# Substitutions in an antibody Fv designed against a DUF4248 protein

Target, a DUF4248 domain-containing protein from Bacteroidota: MMPIIFDDEQLPKVKAYYKYELAEMYCVCTKTFSAWIHMYFEELQQFGYTKHTKLLRPEIVKFLFERLGEP

Starting Fv, with heavy (H:) and light (L:) chains each numbered sequentially: VH: EVQLVQSGAEVKKPGSSVKVSCKASGYIKRIGILSWVRQAPGQGLEWMGEINNLDGTIYYAQKFQGRVTITADESTSTAYMELSSLRSEDTAVYYCARTIGVRTKALGYWGQGTLVTVSS VL: NFMLTQPHSVSESPGKTVTISCTRSSGSIRSNDVQWYQQRPGSAPTTVIYRNSRRFSGVPDRFSGSIDSSSNSASLTISGLKTEDEADYYCQSYDSSINYVVFGGGTKLTVL

Backbone model:
Amino acid sequence: MMPIIFDDEQLPKVKAYYKYELAEMYCVCTKTFSAWIHMYFEELQQFGYTKHTKLLRPEIVKFLFERLGEP
Amino acid sequence: EVQLVQSGAEVKKPGSSVKVSCKASGYIKRIGILSWVRQAPGQGLEWMGEINNLDGTIYYAQKFQGRVTITADESTSTAYMELSSLRSEDTAVYYCARTIGVRTKALGYWGQGTLVTVSS
Amino acid sequence: NFMLTQPHSVSESPGKTVTISCTRSSGSIRSNDVQWYQQRPGSAPTTVIYRNSRRFSGVPDRFSGSIDSSSNSASLTISGLKTEDEADYYCQSYDSSINYVVFGGGTKLTVL
């Protein structure tokens, strides 16, 4: 699996990612990443997020980059 | 707009403890990943530790291990740093700072600072 | 463990360009991204550059950052200097091997 290419001069692009792809970008396992985003579960529900969501839409990704910090 | 608001200045005696608070408000109202950084008068910035309140992970700089305790309370959106067994060299401004880059530990939002003066 | 070394002070006239260096003592400057902070007298630090070269929100484009593998250093460059740029500047990186945030010693910029 080829992760999102990441270099010193570029921000990660705000686009749709699978949860496991974001976890890889943050260098954590998917279980840890899911625990992190659970802290924002109430806010994420307004974007249609559920505990079964695997593909994170761009608005969720933007929210996470702003709230968690960039990977 | 002020996003991290810290508690007020304190004057302490050697051997006592201090607990500085840092309240997240506005658009970033959750604590997230937060560092404590201090600055002695006329000196540079010195990292003390961080809390990742997303998973409960805490790291302390070795220099402060055993004297510093970092905690957080998401119900009040407030983080705390407590430094015990104070000495005169602990006189400094103490800052909280919010991480904006998880792998880089880049700090993006800084509290206004809390002056702690330790005098005999 | 590595350290970051900055010149103690630099000075330059308004309208000119200044570069502040940040040299890493061991391991490659490319291994861990470099951030830059500005601290005006009596104020908290503010973030200028992160990820070596990215400007933080609201930072003018006359501030730029770069790294150089041959000198094992990072640089903060400020063009079109203004008197308001007079401040202390700190570089920062992260030593992930020991989970430690490393700051440089700071550079006092004087605008004459």

All structures and outcomes described here were predicted computationally, and none has been tested in the laboratory.

## L:D33I

The substitution L:D33I, in CDR-L1, was predicted to be highly advantageous. The original aspartate sat close to the target's D8 (target residues carry no prefix), putting like charges side by side. Isoleucine instead packed against D8 and E9. Relief of that repulsion, together with the new packing, probably outweighed the loss of a hydrogen bond from L:N52 to D8. This variant became the baseline.

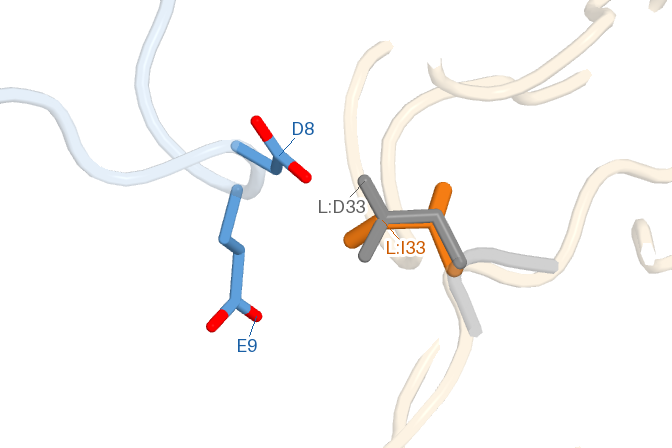
L:D33I beside target D8 and E9, with the old side chain in gray, the new one in orange and target residues in blue. In every panel, a dashed line is a polar contact in that particular model; the text counts only contacts that most of the models share.

## H:T99V/H:T104R/L:R51W

Combining H:T99V/H:T104R in CDR-H3 with L:R51W in CDR-L2 was predicted to be severely damaging. In the baseline, H:T99 made no stable contact and H:T104 only grazed D8. L:R51, however, formed a salt bridge with E70, packed against E9 and hydrogen-bonded to the backbones of D8 and P71. Losing that arginine was a plausible cause, but the variant could not be placed reliably on the target, leaving its contacts unknown.

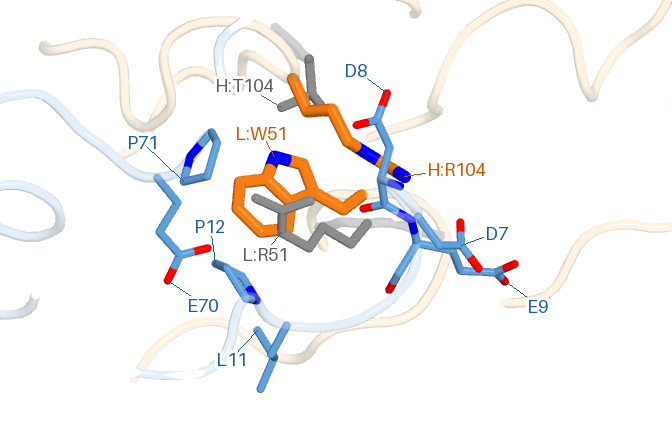
L:R51W and H:T104R, superimposed on the earlier design's pose, with target D7, D8, E9, L11, P12, E70 and P71.

## H:D55L

On its own, H:D55L in CDR-H2 was predicted to be damaging. Aspartate had both packed against W36 and hydrogen-bonded to it, whereas the nonpolar leucine side chain could only pack. The binder also shifted. H:R30 lost its salt bridge with E43 and settled against M39, H:L54 traded packing on M39 for a backbone hydrogen bond to W36, and H:V102 left W36. The cost may have come from this wider rearrangement as much as from the missing bond.

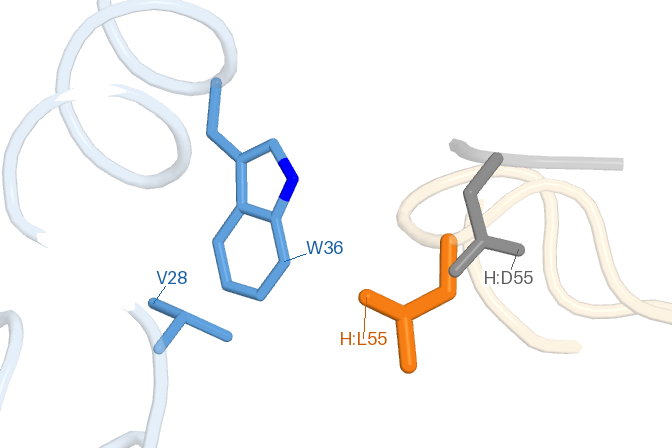
H:D55L near target V28 and W36, with the old binder superimposed on the new pose.

## H:L54I/H:R103N/L:Y50Q

The variant H:L54I/H:R103N/L:Y50Q was predicted to be strongly damaging. In CDR-H2, H:I54 preserved the leucine's contacts with W36, M39 and L68. In CDR-H3, the shorter, neutral H:N103 still reached P71 and the backbone of M25, but gave up a salt bridge with D8 and packing against Y26 and C27. The framework residue L:Y50 had rested on L11, while glutamine merely brushed E70. The losses at H:103 looked the most serious, although this variant did not isolate them.

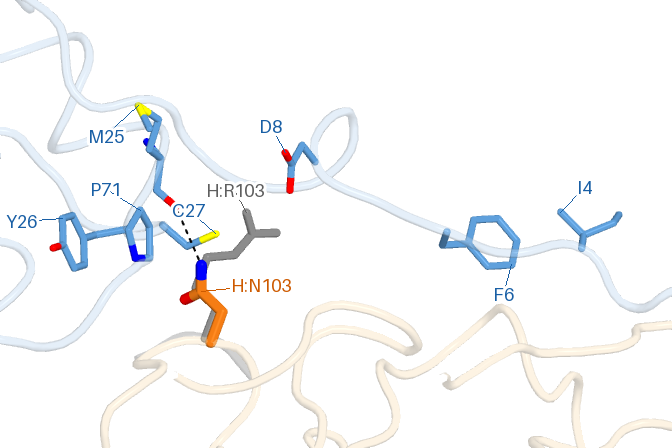
H:R103N among target I4, F6, D8, M25, Y26, C27 and P71.

## H:R30K/H:D55L/L:R30G

Together, H:R30K/H:D55L/L:R30G were predicted to be very damaging. In CDR-H1, H:K30 packed against M39 and Y40 but reproduced neither the arginine's salt bridge with E43 nor its hydrogen bond to the M39 backbone. Keeping the charge did not keep the interactions. H:D55L again removed a hydrogen bond to W36, while L:30, in CDR-L1, had no lasting contact before or after. The lysine may have added to the harm seen with H:D55L alone.

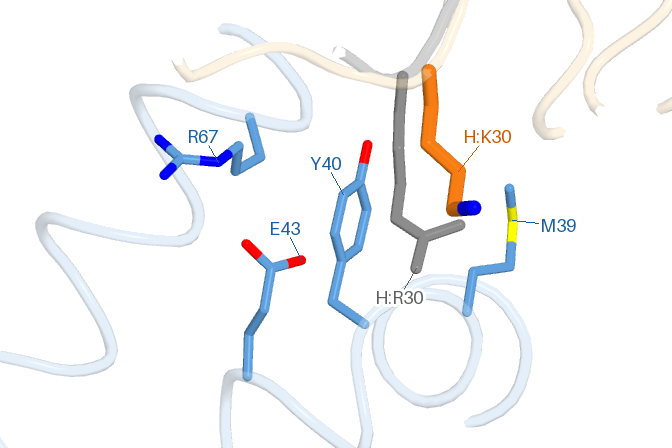
H:R30K with target M39, Y40, E43 and R67.

## L:I33A

Shortening the CDR-L1 side chain through L:I33A was predicted to be damaging. Alanine lay against F6 instead of D8 and E9, and L:R51 lost its salt bridge with E70. New contacts from H:R103 to I4, H:T104 to F6 and L:R30 to I5 did not compensate. Since alanine is also uncharged, isoleucine seemed to contribute useful shape as well as relief from repulsion.

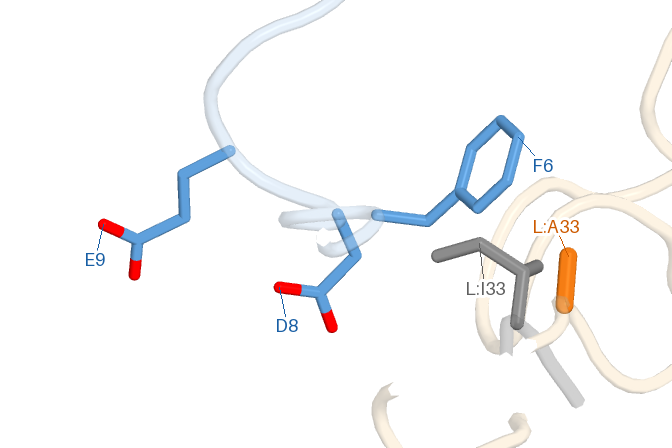
L:I33A beside target F6, D8 and E9.

## H:R103T

The single CDR-H3 substitution H:R103T was predicted to be severely damaging. Threonine kept the packing against Y26, C27 and P71 and even added a hydrogen bond to the P71 backbone. What disappeared were the salt bridge with D8 and the hydrogen bond to the M25 backbone. This suggested that the position needed arginine's reach and positive charge, and that packing was not enough.

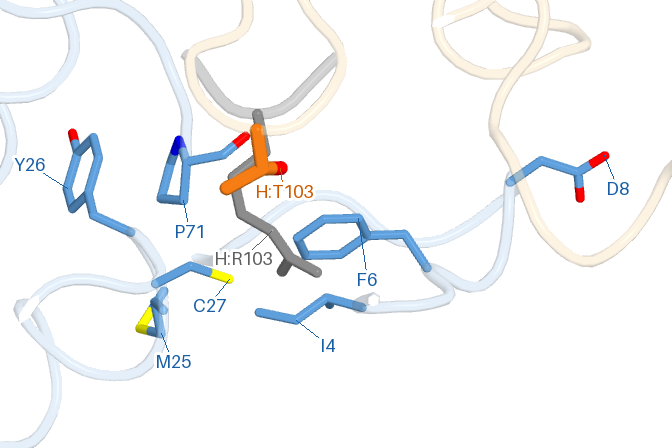
H:R103T among target I4, F6, D8, M25, Y26, C27 and P71.

## L:I33F

An aromatic ring in CDR-L1, introduced by L:I33F, was predicted to be strongly damaging. Phenylalanine retained the contact with D8 but not with E9. Elsewhere, the salt bridge between L:R51 and E70 broke and H:V102 came away from G69. The larger, flatter side chain probably fitted poorly and disturbed the surrounding contacts, and isoleucine stayed in the baseline.

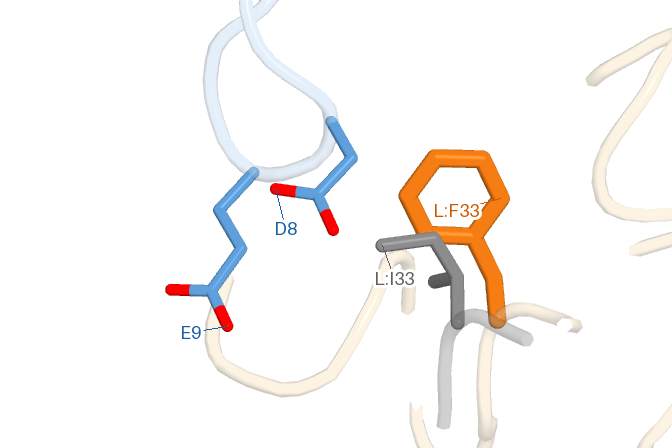
L:I33F beside target D8 and E9.

## H:L54F/L:R51Q/L:R54F

For H:L54F/L:R51Q/L:R54F, the predicted effect was severely damaging. The substitutions enlarged the CDR-H2 leucine that lay against W36, M39 and L68, and replaced the CDR-L2 arginines L:R51, which paired with E70, and L:R54, which rested on L11. No dependable binding arrangement emerged, so there were no new contacts to interpret. Removing positive charge beside such an acidic surface was one possible cause.

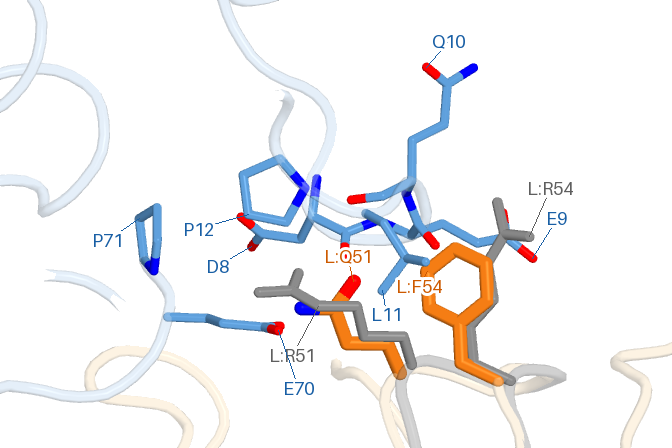
L:R51Q and L:R54F, superimposed on the earlier design's pose, with target D8, E9, Q10, L11, P12, E70 and P71.

## H:I100Y/H:G101R/L:R51H

The combination H:I100Y/H:G101R/L:R51H was predicted to be highly damaging. In CDR-H3, H:Y100 kept the main-chain hydrogen bond with E70. H:R101, replacing a glycine that scarcely met the target, took over the E70 salt bridge and the P71 backbone hydrogen bond that L:H51 no longer made. Meanwhile, H:L54 lost M39 and H:V102 lost W36. Supplying the same polar interactions from another loop was apparently insufficient in this combination.

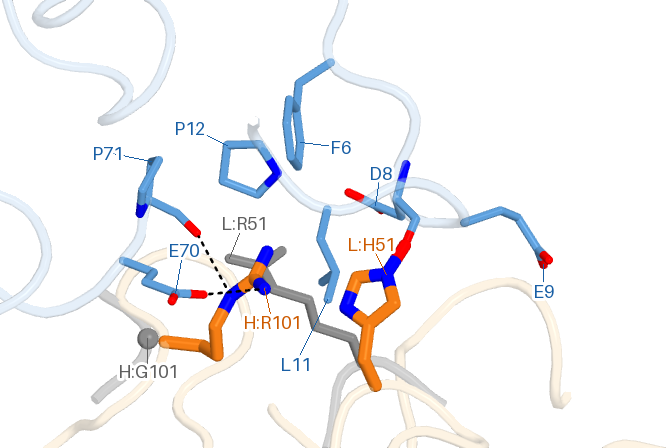
L:R51H and H:G101R with target F6, D8, E9, L11, P12, E70 and P71.

## H:G32A/H:I33T/H:D55P

Introducing H:G32A/H:I33T/H:D55P was predicted to be very damaging. The CDR-H1 substitutions added little: H:A32 just grazed R67, and H:33 remained out of steady contact. In CDR-H2, proline abandoned the aspartate's hydrogen bond and packing with W36 and only skimmed M39. H:L54 also lost L68, and H:V102 lost W36. Proline's constrained backbone may have distorted the loop, though its share of the harm could not be separated.

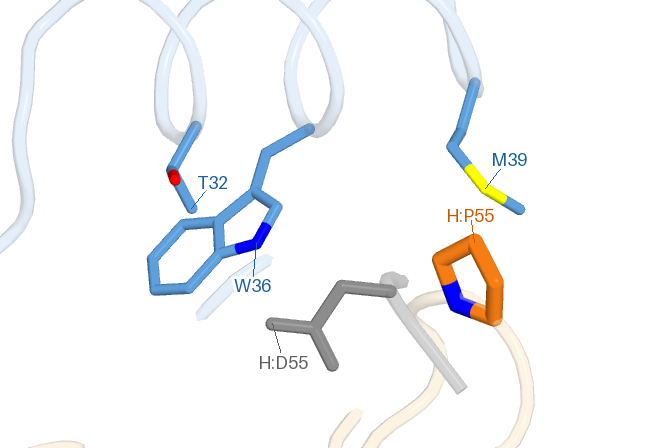
H:D55P near target T32, W36 and M39.

## H:I28T/H:L54M/H:D55L

The heavy-chain variant H:I28T/H:L54M/H:D55L was predicted to be damaging. H:T28, in CDR-H1, packed against R67 as isoleucine had. H:M54 kept W36 and L68 and gained a backbone hydrogen bond to W36, but lost M39. H:L55 again lacked the aspartate's hydrogen bond, and H:R30 parted from E43. The pattern resembled H:D55L alone, suggesting that the accompanying substitutions did little to offset it.

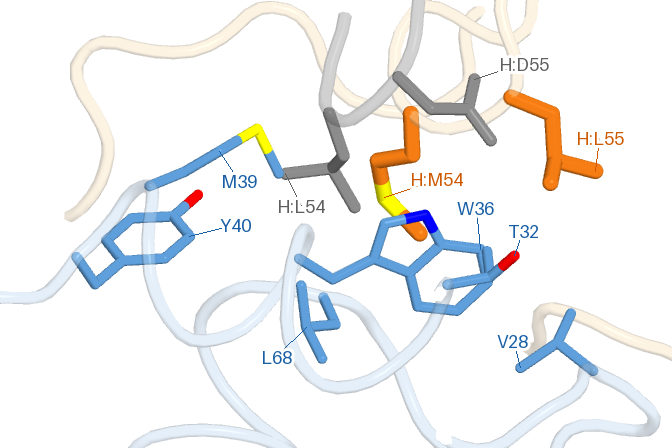
H:L54M and H:D55L with target V28, T32, W36, M39, Y40 and L68.

## H:G32V/H:G101T/L:R54Y

The variant H:G32V/H:G101T/L:R54Y was predicted to be advantageous. Where glycine had made no stable contact, H:V32 reached the hydrophobic L68 on a target helix. L:Y54 preserved the packing against L11 and added a hydrogen bond to Q10, while H:T101 only brushed E70 and P71. Elsewhere, L:R30 gained a salt bridge with E9, and H:V102 exchanged G69 for P71. The valine and tyrosine both offered plausible explanations, but neither was tested alone. All three substitutions joined L:D33I in the new baseline.

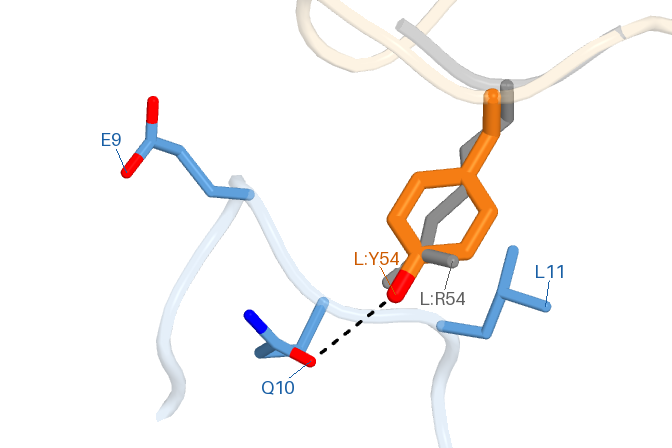
L:R54Y beside target E9, Q10 and L11.

## H:V32I/H:G56D/L:V101L

Adding H:V32I/H:G56D/L:V101L was predicted to be advantageous. The longer H:I32 kept L68 and extended to M39 and Y40, covering more of the nonpolar helical surface. Neither H:56 in CDR-H2 nor L:101 in CDR-L3 held a steady contact before or after. Among other adjustments, H:L54 left L68 and gained a backbone hydrogen bond to W36, and H:Y27 lost a hydrogen bond to E66. Fuller packing at H:32 was the simplest explanation, although the other substitutions might have helped indirectly. This variant became the baseline.

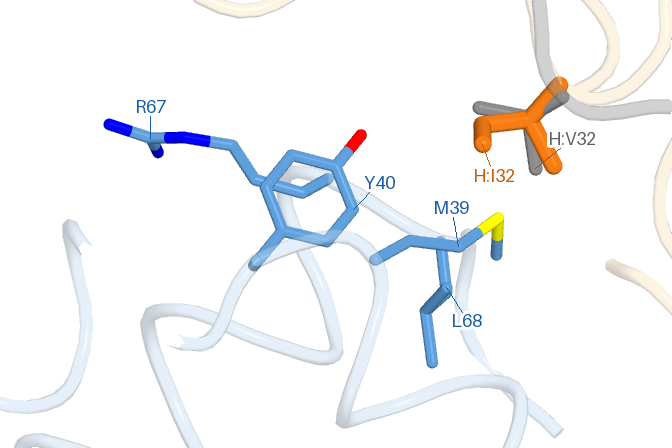
H:V32I with target M39, Y40, R67 and L68.

## H:L54I/H:T101S/L:Y54R

Against that baseline, H:L54I/H:T101S/L:Y54R was predicted to be strongly damaging. H:I54 packed against V28 and W36 without the leucine's backbone hydrogen bond. H:S101 gained a hydrogen bond to the P71 backbone, and L:R54 exchanged packing on Q10 for one to the E9 backbone. The binder shifted, drawing H:Y27 off E66 and R67 and moving H:I32 from M39 toward Y26 and W36. Displacement of CDR-H1 may have cost more than the new bonds returned.

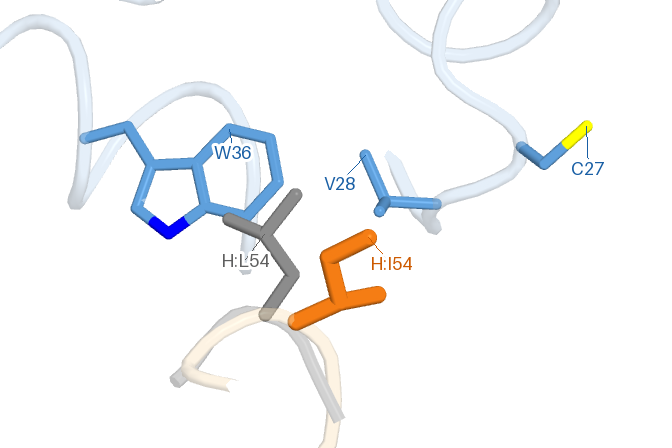
H:L54I near target C27, V28 and W36, with the old binder superimposed on the new pose.

## L:I33Y

In CDR-L1, L:I33Y was predicted to be damaging. Tyrosine lay against F6 instead of D8 and E9, and D8 also lost its salt bridge with H:R103 and its packing with H:T104. Taken with the alanine and phenylalanine variants, this suggested that a medium-sized, branched side chain best held the acidic loop where neighboring binder residues could engage it.

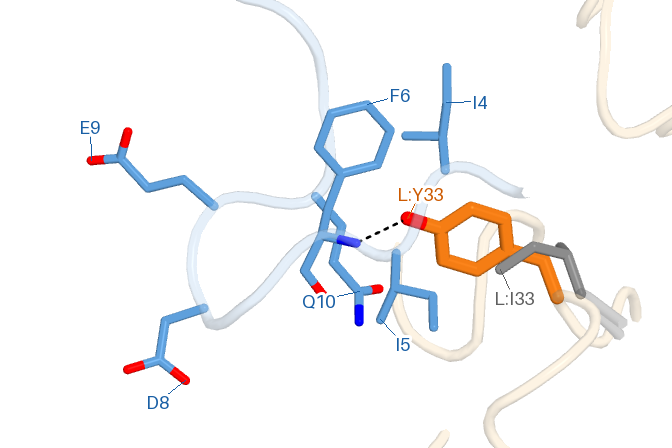
L:I33Y among target I4, I5, F6, D8, E9 and Q10.

## H:L54A/H:I100T/L:R30Y

The substitutions H:L54A/H:I100T/L:R30Y were predicted to be damaging. H:A54 touched W36 and M39 but lacked the backbone hydrogen bond to W36. H:T100 kept the main-chain bond with E70, as tyrosine had earlier. L:Y30 only grazed E9, with which the arginine had formed a salt bridge. Either lost interaction could have contributed, and the baseline was retained.

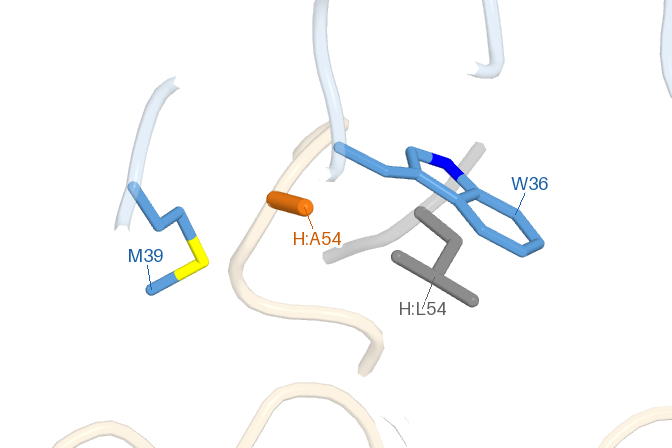
H:L54A near target W36 and M39, with the old binder superimposed on the new pose.

## H:Y27R/H:R103Y/L:Y54P

For H:Y27R/H:R103Y/L:Y54P, the predicted effect was severely damaging. In the baseline, H:Y27 lay against E66 and R67, H:R103 linked D8 with Y26, C27 and P71, and L:Y54 covered Q10 and L11. The variant's position on the target was too uncertain to assign contacts. The outcome agreed with earlier replacements of H:R103, but a positive charge near R67 or a proline in CDR-L2 might also have hurt.

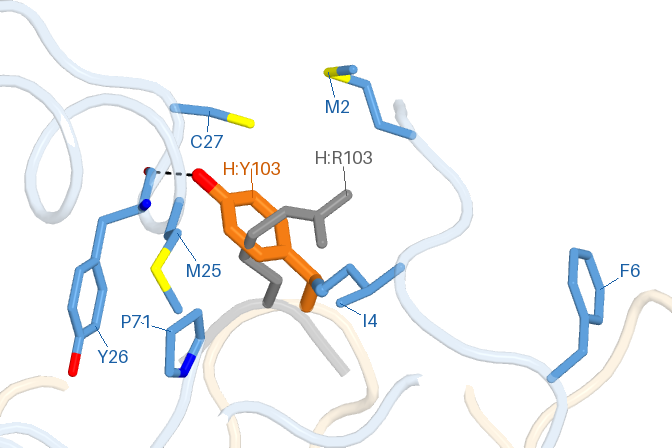
H:R103Y among target M2, I4, F6, M25, Y26, C27 and P71.

## The final design

The best design came from H:V32I/H:G56D/L:V101L and differed from the start by H:G32I/H:G56D/H:G101T/L:D33I/L:R54Y/L:V101L. Together, these substitutions were predicted to be highly advantageous, and the interface was modelled with confidence.

Final Fv: VH: EVQLVQSGAEVKKPGSSVKVSCKASGYIKRIIILSWVRQAPGQGLEWMGEINNLDDTIYYAQKFQGRVTITADESTSTAYMELSSLRSEDTAVYYCARTITVRTKALGYWGQGTLVTVSS VL: NFMLTQPHSVSESPGKTVTISCTRSSGSIRSNIVQWYQQRPGSAPTTVIYRNSYRFSGVPDRFSGSIDSSSNSASLTISGLKTEDEADYYCQSYDSSINYLVFGGGTKLTVL

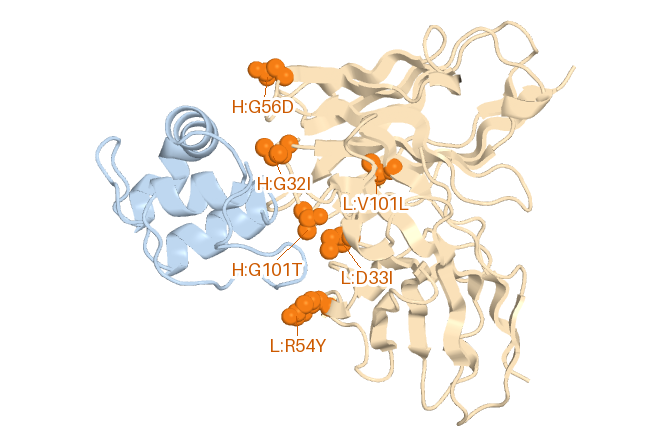
The whole final complex, with the target in pale blue, the binder in pale orange and side chains that differ from the start as orange spheres.

## What this target wants from a binder

Along the target's acidic loops, around D8, E9 and E70, the predictions favored long, positively charged side chains. H:R103, paired with D8, had the clearest support because replacing it alone was severely damaging. L:R51 at E70 and L:R30 at E9 fitted the same pattern, although they were changed only in combinations. At L:33, isoleucine was preferred over an acidic, small or aromatic residue. Nearby, L:Y54 covered Q10 and L11, and H:I100 and H:V102 held E70 through main-chain hydrogen bonds.

On the helical surface, the favored designs placed a branched hydrophobic residue at H:32, with isoleucine reaching M39, Y40 and L68. They kept leucine at H:54 against W36, tyrosine at H:27 against E66 and R67, and arginines at H:30 and H:98 bonded to the target backbone. These preferences rested on contacts and combined substitutions rather than isolated tests. Aspartate was favored over leucine at H:55, even though it was no longer among the final design's contacts.

The predictions argued against placing a negative charge beside D8, removing the arginines that faced the acidic loops, or assuming that a similar side chain, such as lysine for arginine, would preserve an interaction.